Designing an antibody Fv against a Desertifilum DUF4327 protein

The site on this DUF4327 domain-containing protein from Desertifilum posed a mixed chemical problem. Its helices and loops set acidic side chains and a lysine among aromatic and aliphatic ones, so a binder had to cover greasy surface without stranding charges or backbone polar groups.

Target: MSQQVIHPMVKLQRQVQSLVDSKAIKPNDSIWKIALLYGDDWPRWKQELLAYEFTMQDPVGDLLAVEAWDDE

Starting Fv: VH: EVQLLESGGGLVQPGGSLRLSCAASGFTLKKYGMAWVRQAPGKGLEWVSLLKTTLNRAYYADSVKGRFTISRDNSKNTLFLQMNRLRVEDTAVYFCVRGGDRGSLTFDLWGRGTLVTVSS VL: DIQMTQSPSTLSASVGDRVTMTCRASQTIDDDLAWYQQKPGKAPKLLIYQASILASGIPSRFSGSGSGTEFTLTISSLQPDDVATYYCQQGIDGYTFGLGTKVEIK

Predicted structure:
């Protein structure tokens, strides 16, 4: 069993990248569009996104462009 | 003590330039979104510019795009606003503000403000 | 741009009164709304974020409610220290403030 822990925002990026790859969303779609796809999990993800300064109108591509996540 | 202190305001003629500084103390400026909000005498609040930490991107109100530049110097823990081609309508108290962790683009720490007067 | 309309522009009430002011967005902003208090000659102070969450150090007589396009700030029992102008701000796009509600003691 793996003991490796993936940073939550890296996990989110991978999920969102998969949605882009499958053409369920586009990079220029607003982050708010992924709320419709995440359902009950969205309030938790919204809090994480706001903590990293993403607004709901920011393009999905901005989220995917982040290369390193700082924890405080 | 956590503080923001603006400086560099003053009287300038239309068409002139001015550089505002905002010294942060008690916290590391680079870890927060930072912004400028202005208030014309007797008027309400107007957002001017935002510098996000994520992707280090700068955003501007339409009224100042192409004339104002937000920047920071992390080694000096200081935020700047370069204001060029100033207009009478830019006359205001300019507040340096910090974005909060919770609802990170809400402004949870404000400086005292510095007055910029643009007058011929 | 998302326009923020505050009402009333001026509100007069007595000490101890329950006062309510509103903020309306021109399109849905979910719960991405903040309220600020500004006393004359002072910098604004954050009261409420995400429509209903009290900022640190803010008295419990302040409360916020609403989502989507209609938002309310309530002071349950008005105190002299609450004389100020109150601004709402949307945090979705362009960070637009309302024009303010000035609260006075009559």
């Amino acid at each position: 069993m793996s003991q490796q822990v993936i940073h939550p925002m890296v996990k989110l990026q991978r999920q969102v990248q998969s949605l882009v790859d499958s053409k369920a969303i586009k990079p220029n779609d607003s982050i708010w569009k992924i709320a419709l796809l995440y359902g009950d999990d969205w309030p938790r993800w919204k809090q994480e996104l706001l903590a990293y300064e993403f607004t709901m109108q920011d393009p999905v591509g901005d989220l995917l462009a982040v290369e390193a996540w700082d924890d405080e | 003590e956590v503080q923001l202190l603006e400086s560099g305001g003053g009287l300038v003629q239309p068409g002139g330039s001015l550089r505002l500084s905002c010294a942060a103390s008690g916290f590391t400026l680079k870890k927060y979104g930072m912004a400028w909000v202005r208030q014309a005498p007797g008027k309400g609040l107007e957002w001017v510019s935002l510098l996000k930490t994520t992707l280090n991107r700068a955003y501007y109100a339409d009224s100042v795009k192409g004339r104002f530049t937000i920047s920071r110097d992390n080694s000096k823990n200081t935020l700047f606003l370069q204001m060029n081609r100033l207009r009478v309508e830019d006359t205001a108290v300019y507040f340096c503000v910090r974005g909060g962790d919770r609802g990170s683009l809400t402004f949870d720490l404000w400086g005292r403000g510095t007055l910029v007067t643009v007058s011929s | 741009d998302i326009q923020m309309t505050q009402s009333p522009s001026t509100l007069s009430a007595s000490v101890g009164d329950r006062v309510t002011m509103t903020c309306r967005a021109s399109q849905t902003i979910d719960d991405d709304l903040a309220w600020y208090q500004q006393k004359p000659g002072k910098a604004p102070k954050l009261l409420i974020y995400q429509a209903s969450i009290l900022a640190s150090g803010i008295p419990s007589r302040f409360s916020g409610s609403g989502s989507g396009t209609e938002f309310t700030l309530t002071i349950s029992s008005l105190q002299p220290d609450d004389v100020a102008t109150y601004y709402c701000q949307q945090g979705i796009d362009g960070y637009t403030f309302g024009l303010g509600t000035k609260v006075e003691i009559k």

Residues were numbered sequentially along each chain, not by an antibody scheme. Every structure and change in binding described here was predicted; none was measured. Each trial placed replacements in the template, the best design up to that point, and was compared with it.

1. Our model suggested that heavy p.Leu55Val with light p.Ile92Phe greatly enhanced recognition of the target. In CDR-L3, light Phe92 still lay against target Trp32, Met56 and Gln57, but exchanged a backbone hydrogen bond to Thr55 for main-chain pairing with Met56 and Gln57. In CDR-H2, heavy residue 55 left target Asp62, Ala65 and Val66 for Phe54, while heavy Thr54 settled against Tyr52, Val66 and Trp69. Better nonpolar fit plausibly outweighed the loss of heavy Lys31's salt bridge to target Glu72. Both replacements entered the template.

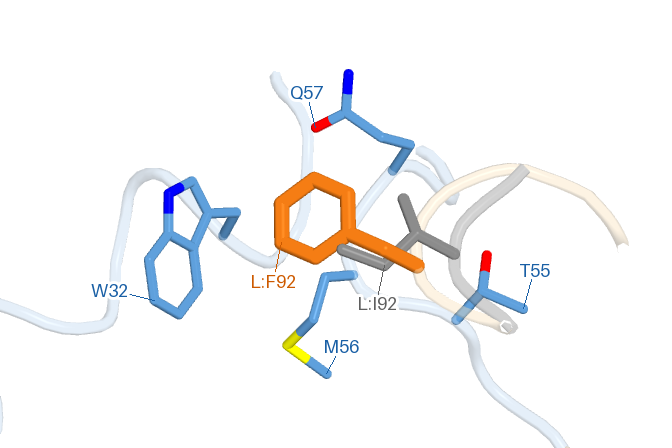
Light p.Ile92Phe beside target Trp32, Thr55, Met56 and Gln57, with the old side chain gray, the new one orange and target residues blue. The close-ups each come from a single predicted structure, whose polar contacts are dashed; only those that persist from model to model count as bonds in the text.

2. Modeling suggested that, upon heavy p.Thr53Ser and p.Asp101Arg, the binder roughly retained its affinity. Heavy Ser53 preserved the hydrogen bonds to target Glu53 but, lacking threonine's methyl group, no longer packed against it. In CDR-H3, heavy Asp101 had only grazed target Ala51, whereas arginine reached Glu72. Either both changes mattered little or they cancelled, and the template stood.

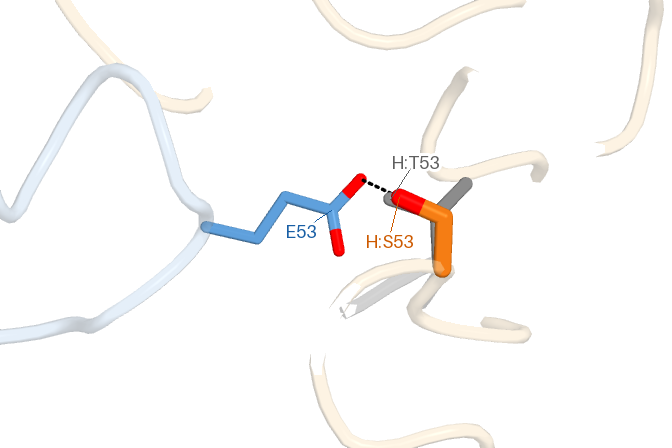
Heavy p.Thr53Ser beside target Glu53.

3. Heavy p.Leu105Gly with light p.Asp93Tyr — predicted call: far worse. Heavy Leu105 in CDR-H3 had covered target Leu50 and Thr55, and glycine made no lasting contact. Light residue 93 in CDR-L3 rested on target Gln57 before and after. Lost nonpolar cover and a looser loop were the likelier causes, although the tyrosine could not be cleared.

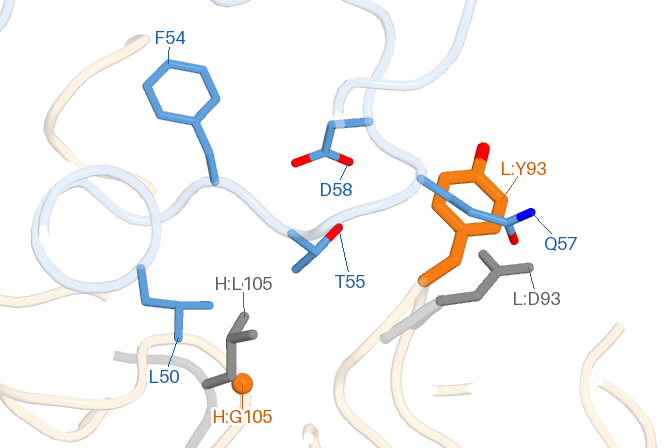
Light p.Asp93Tyr and heavy p.Leu105Gly with target Leu50, Phe54, Thr55, Gln57 and Asp58.

4. By the model's reckoning, the light p.Asp32Glu and p.Phe92Leu variant was a much weaker binder than the template. Light Asp32 in CDR-L1 had formed a salt bridge with target Lys46, and light Phe92 had lain against Trp32, Met56 and Gln57. The variant could not be placed reliably, so no new contacts were available to explain the loss.

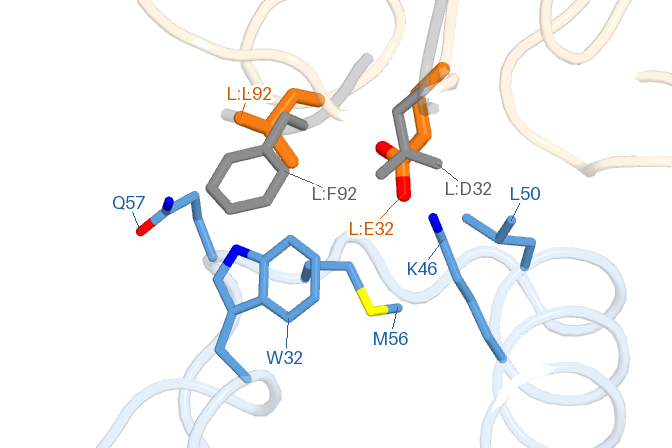
Light p.Phe92Leu and p.Asp32Glu with target Trp32, Lys46, Leu50, Met56 and Gln57.

5. Carrying heavy p.Asp101Asn and light p.Phe92Tyr, the binder was predicted to attach less firmly. Heavy Asn101 skimmed target Ala51 as aspartate had. Light Tyr92 kept phenylalanine's contacts and added a backbone hydrogen bond to target Thr55. The contacts did not explain the decline; a cost for partly burying the hydroxyl was one possibility.

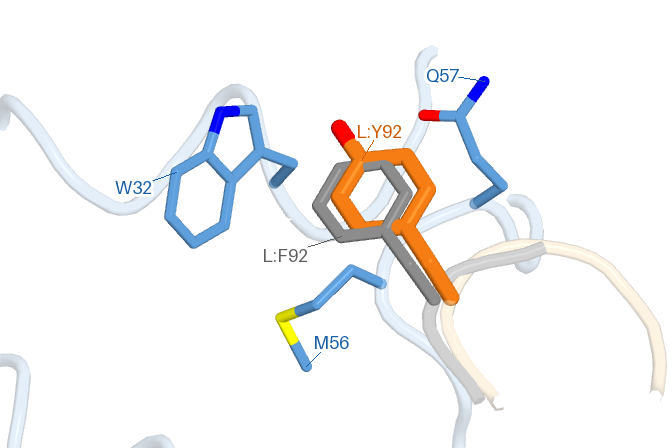
Light p.Phe92Tyr beside target Trp32, Met56 and Gln57.

6. Our model suggested that heavy p.Thr53Ser, p.Thr54Ile and p.Leu105Thr with light p.Phe92Leu severely hindered recognition. Heavy Ser53 again stopped packing on target Glu53, while heavy Ile54 kept threonine's nonpolar partners and added a backbone bond to Glu53. Heavy Thr105 held target Thr55 but released Leu50. Light Leu92 traded its main-chain pairing with target Met56 for a bond to Thr55. Uncovering Leu50 and removing the aromatic ring may both have contributed.

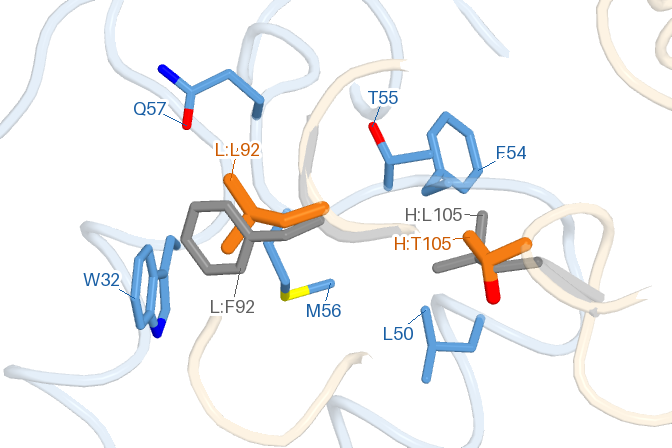
Light p.Phe92Leu and heavy p.Leu105Thr with target Trp32, Leu50, Phe54, Thr55, Met56 and Gln57.

7. Modeling suggested that, upon heavy p.Thr54Ile and light p.Asp32Val, p.Phe92Leu and p.Asp93Ser, the binder lost much of its affinity. Light Val32 could not form a salt bridge with target Lys46, and light Asp31 lost its own. Light Leu92 left target Gln57 and met Lys46 and Leu50. Heavy Ile54 packed as threonine had, and light Ser93 gained a hydrogen bond to target Gln57. Surrounding the lysine with hydrocarbon in place of carboxylates was probably costly.

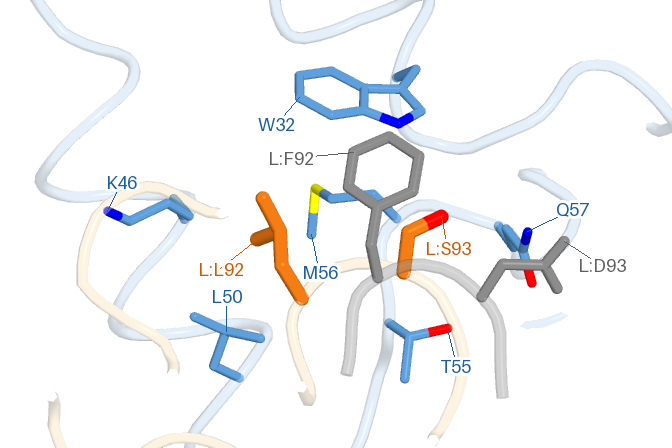
Light p.Phe92Leu and p.Asp93Ser with target Trp32, Lys46, Leu50, Thr55, Met56 and Gln57.

8. Heavy p.Thr54Arg and p.Leu105Pro with light p.Asp32Glu and p.Tyr95Gly — predicted call: far worse. Heavy Arg54 lay along target Tyr52 and Glu53 but abandoned Val66 and Trp69, a patch seemingly ill suited to a long, charged side chain. Heavy Pro105 only brushed target Leu50 and Thr55, and light Gly95 in CDR-L3 lost tyrosine's faint contact with Thr55. Light Glu32 preserved the salt bridge to target Lys46. No single cause was isolated.

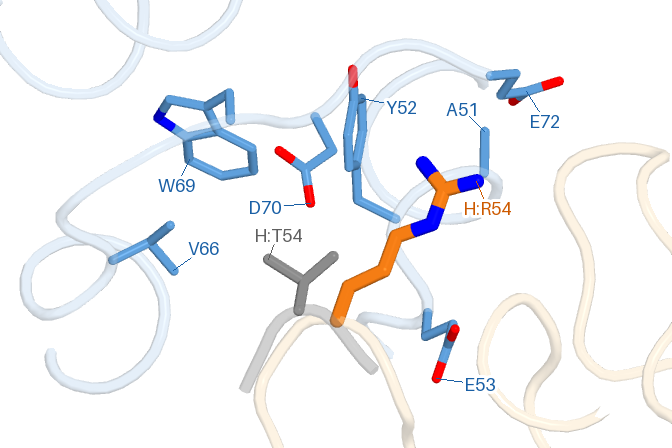
Heavy p.Thr54Arg among target Ala51, Tyr52, Glu53, Val66, Trp69, Asp70 and Glu72.

9. By the model's reckoning, the heavy p.Tyr59Phe, p.Asp101Arg, p.Gly103Ala and p.Leu105Pro variant was a stronger binder than the template. The contacts gave little reason: heavy residues 59 (CDR-H2) and 103 (CDR-H3) lost marginal contacts with target Asp62 and Leu50, respectively, Arg101 grazed Ala51 and Glu72, and Pro105 kept Leu50 but not Thr55. Alanine and proline may have stiffened CDR-H3, and arginine may have suited the acidic surroundings, though Arg101 and Pro105 had each appeared earlier without a gain. The whole set was carried forward.

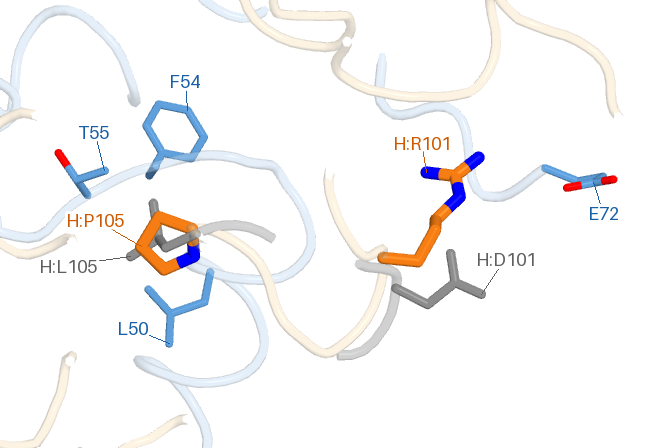
Heavy p.Leu105Pro and p.Asp101Arg with target Leu50, Phe54, Thr55 and Glu72.

10. Carrying heavy p.Lys52Asn and light p.Phe92Ile, the binder was predicted to attach far less firmly. Heavy Lys52 in CDR-H2 had bonded to the backbone of target Glu53 and formed a salt bridge with Asp58, which a short, neutral asparagine could not reproduce. Light residue 92 also gave up its ring beside target Trp32. No dependable binding geometry emerged, leaving both explanations tentative.

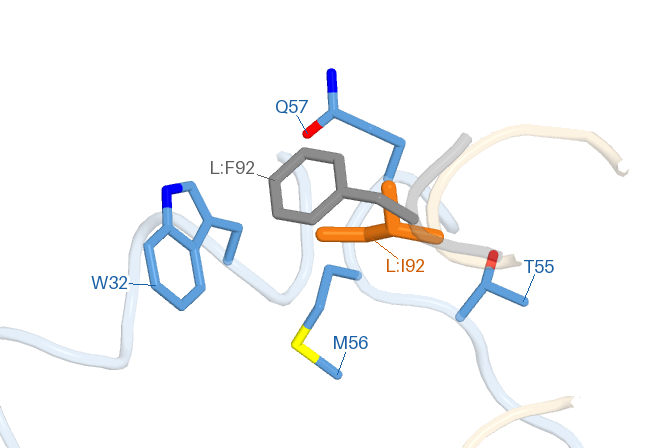
Light p.Phe92Ile, overlaid on the template's pose, with target Trp32, Thr55, Met56 and Gln57.

11. Our model suggested that heavy p.Gly33Met with p.Asp108Tyr enhanced recognition. In CDR-H1, heavy Met33 kept glycine's backbone hydrogen bond to target Glu53 and added packing against it, apparently filling spare room. Heavy residue 108 in CDR-H3 stayed clear of the target, although removing its negative charge might have helped indirectly. Heavy Arg102 gained packing on target Tyr52, and light Phe92 and Tyr95 engaged Thr55. Both replacements joined the template.

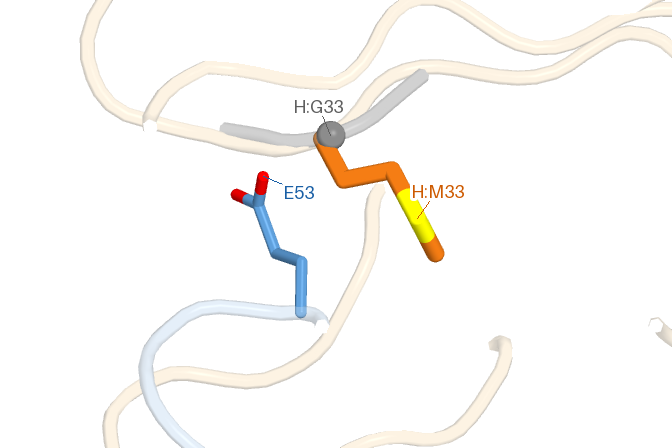
Heavy p.Gly33Met beside target Glu53.

12. Modeling suggested that, upon heavy p.Thr53Ser and light p.Asp32Leu, the binder lost affinity. Light Leu32 exchanged the salt bridge to target Lys46 for packing on Leu50, which light Gln50 ceased to cover. Heavy Ser53 again kept only its hydrogen bonds to target Glu53, and heavy Arg102 let go of Tyr52. Since the serine had been tolerated in trial 2, the missing carboxylate was the likelier cause.

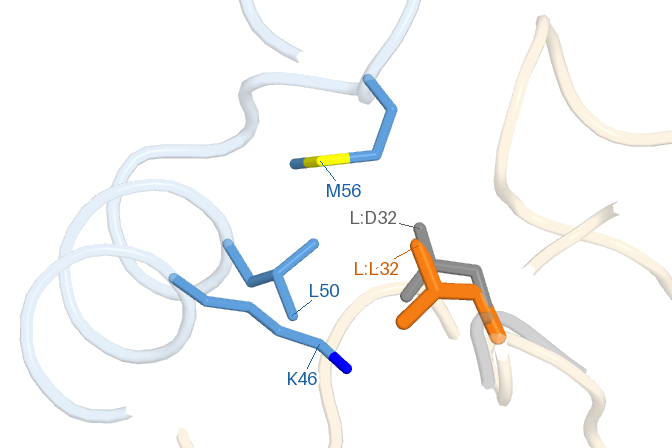
Light p.Asp32Leu with target Lys46, Leu50 and Met56.

13. Heavy p.Tyr32Asn and p.Thr54Val with light p.Asp30Ile and p.Tyr95Ser — predicted call: far worse. In the template, heavy Tyr32 (CDR-H1) had grazed target Glu53, and heavy Thr54 had nestled against Tyr52, Val66 and Trp69. Light Asp30 (CDR-L1) had engaged target Trp32 and Lys46, and light Tyr95 had covered Thr55. The variant's placement was too uncertain to show which change mattered.

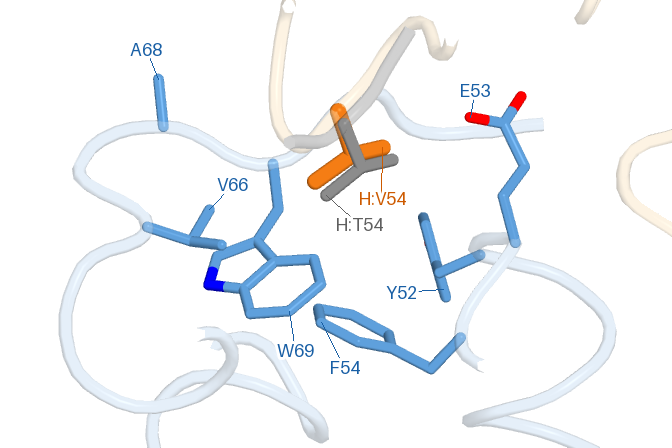
Heavy p.Thr54Val among target Tyr52, Glu53, Phe54, Val66, Ala68 and Trp69.

14. By the model's reckoning, the heavy p.Thr54Ser and light p.Phe92Tyr variant was a much weaker binder than the template. Heavy Ser54 kept the backbone bond to target Glu53 but lost Tyr52, Val66 and Trp69, suggesting that threonine's methyl group supported that packing. Light Tyr92 retained phenylalanine's contacts and added a hydrogen bond to target Gln57. As in trial 5, an extra bond accompanied a poorer prediction.

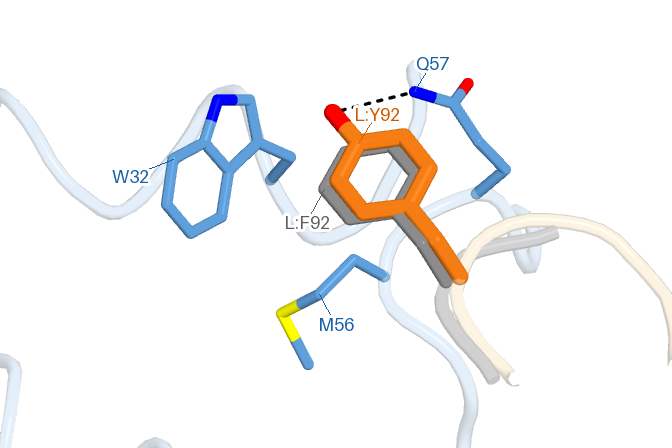
Light p.Phe92Tyr with target Trp32, Met56 and Gln57.

15. Carrying heavy p.Ala58Pro and light p.Asp93Ser, the binder was predicted to attach about as firmly as the template, which was retained. Heavy residue 58 in CDR-H2 stayed off the target, and light Ser93 rested on Gln57 as aspartate had, so that charge seemed dispensable. Heavy Thr54 lost target Val66 and Trp69, perhaps offset by its new bond to the Tyr52 backbone and by heavy Val55 meeting Asp62.

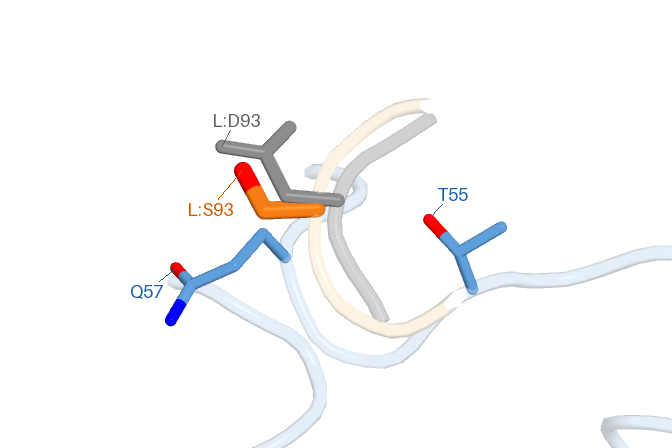
Light p.Asp93Ser beside target Thr55 and Gln57.

16. Our model suggested that heavy p.Pro105Gly with light p.Phe92Gln severely hindered recognition. Heavy Gly105 scarcely reached target Leu50, which proline had covered. Light Gln92 still packed on target Met56 but lost its packing on Trp32 and Gln57 and its main-chain pairing with Met56. Both replacements stripped nonpolar surface from the interface, which probably explained the loss.

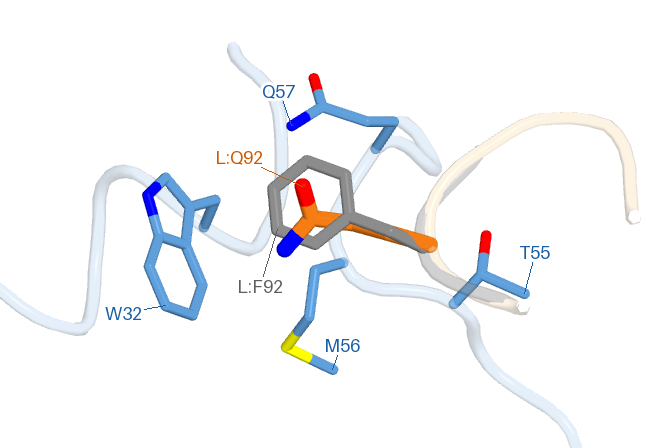
Light p.Phe92Gln with target Trp32, Thr55, Met56 and Gln57.

The best design overall came from trial 11. It carried heavy p.Gly33Met, p.Leu55Val, p.Tyr59Phe, p.Asp101Arg, p.Gly103Ala, p.Leu105Pro and p.Asp108Tyr with light p.Ile92Phe, and was predicted to bind far better than the starting Fv, through a confidently modeled interface.

Final Fv: VH: EVQLLESGGGLVQPGGSLRLSCAASGFTLKKYMMAWVRQAPGKGLEWVSLLKTTVNRAFYADSVKGRFTISRDNSKNTLFLQMNRLRVEDTAVYFCVRGGRRASPTFYLWGRGTLVTVSS VL: DIQMTQSPSTLSASVGDRVTMTCRASQTIDDDLAWYQQKPGKAPKLLIYQASILASGIPSRFSGSGSGTEFTLTISSLQPDDVATYYCQQGFDGYTFGLGTKVEIK

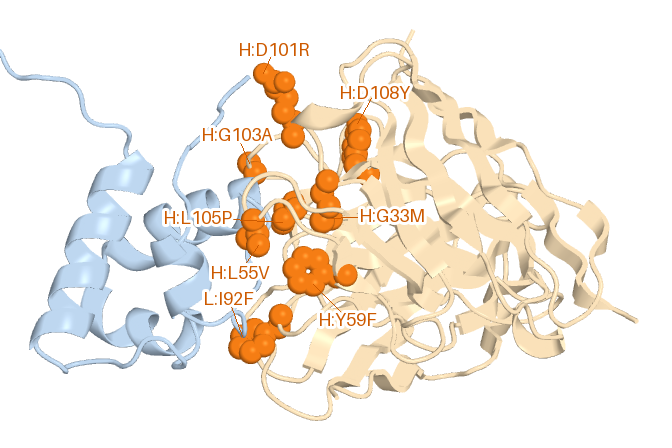
The final complex, with the target pale blue, the binder pale orange and side chains that differ from the start as orange spheres.

No replacement was tested alone, so preferences at single positions remained inferences. On the light chain, the predictions favored phenylalanine at 92 against target Trp32, Met56 and Gln57, and aspartates at 30, 31 and 32 around Lys46. On the heavy chain, they favored enclosing target Glu53 with Met33, Lys52 and a small hydroxyl side chain at 53, with compact Thr54 against Tyr52, Val66 and Trp69, Val55 on Phe54, and nonpolar cover from position 105 on Leu50. Heavy Lys52, Arg57 and Arg102 supplied positive charge to target Asp58, Asp62, and Glu48 and Asp71, respectively, although neither arginine was varied.

Serine appeared tolerable at heavy 53 and light 93. The predictions disfavored every variant that replaced light Phe92, even with tyrosine, or light Asp32, even with glutamate, as well as those that altered heavy Lys52 or Thr54 or put glycine at heavy 105.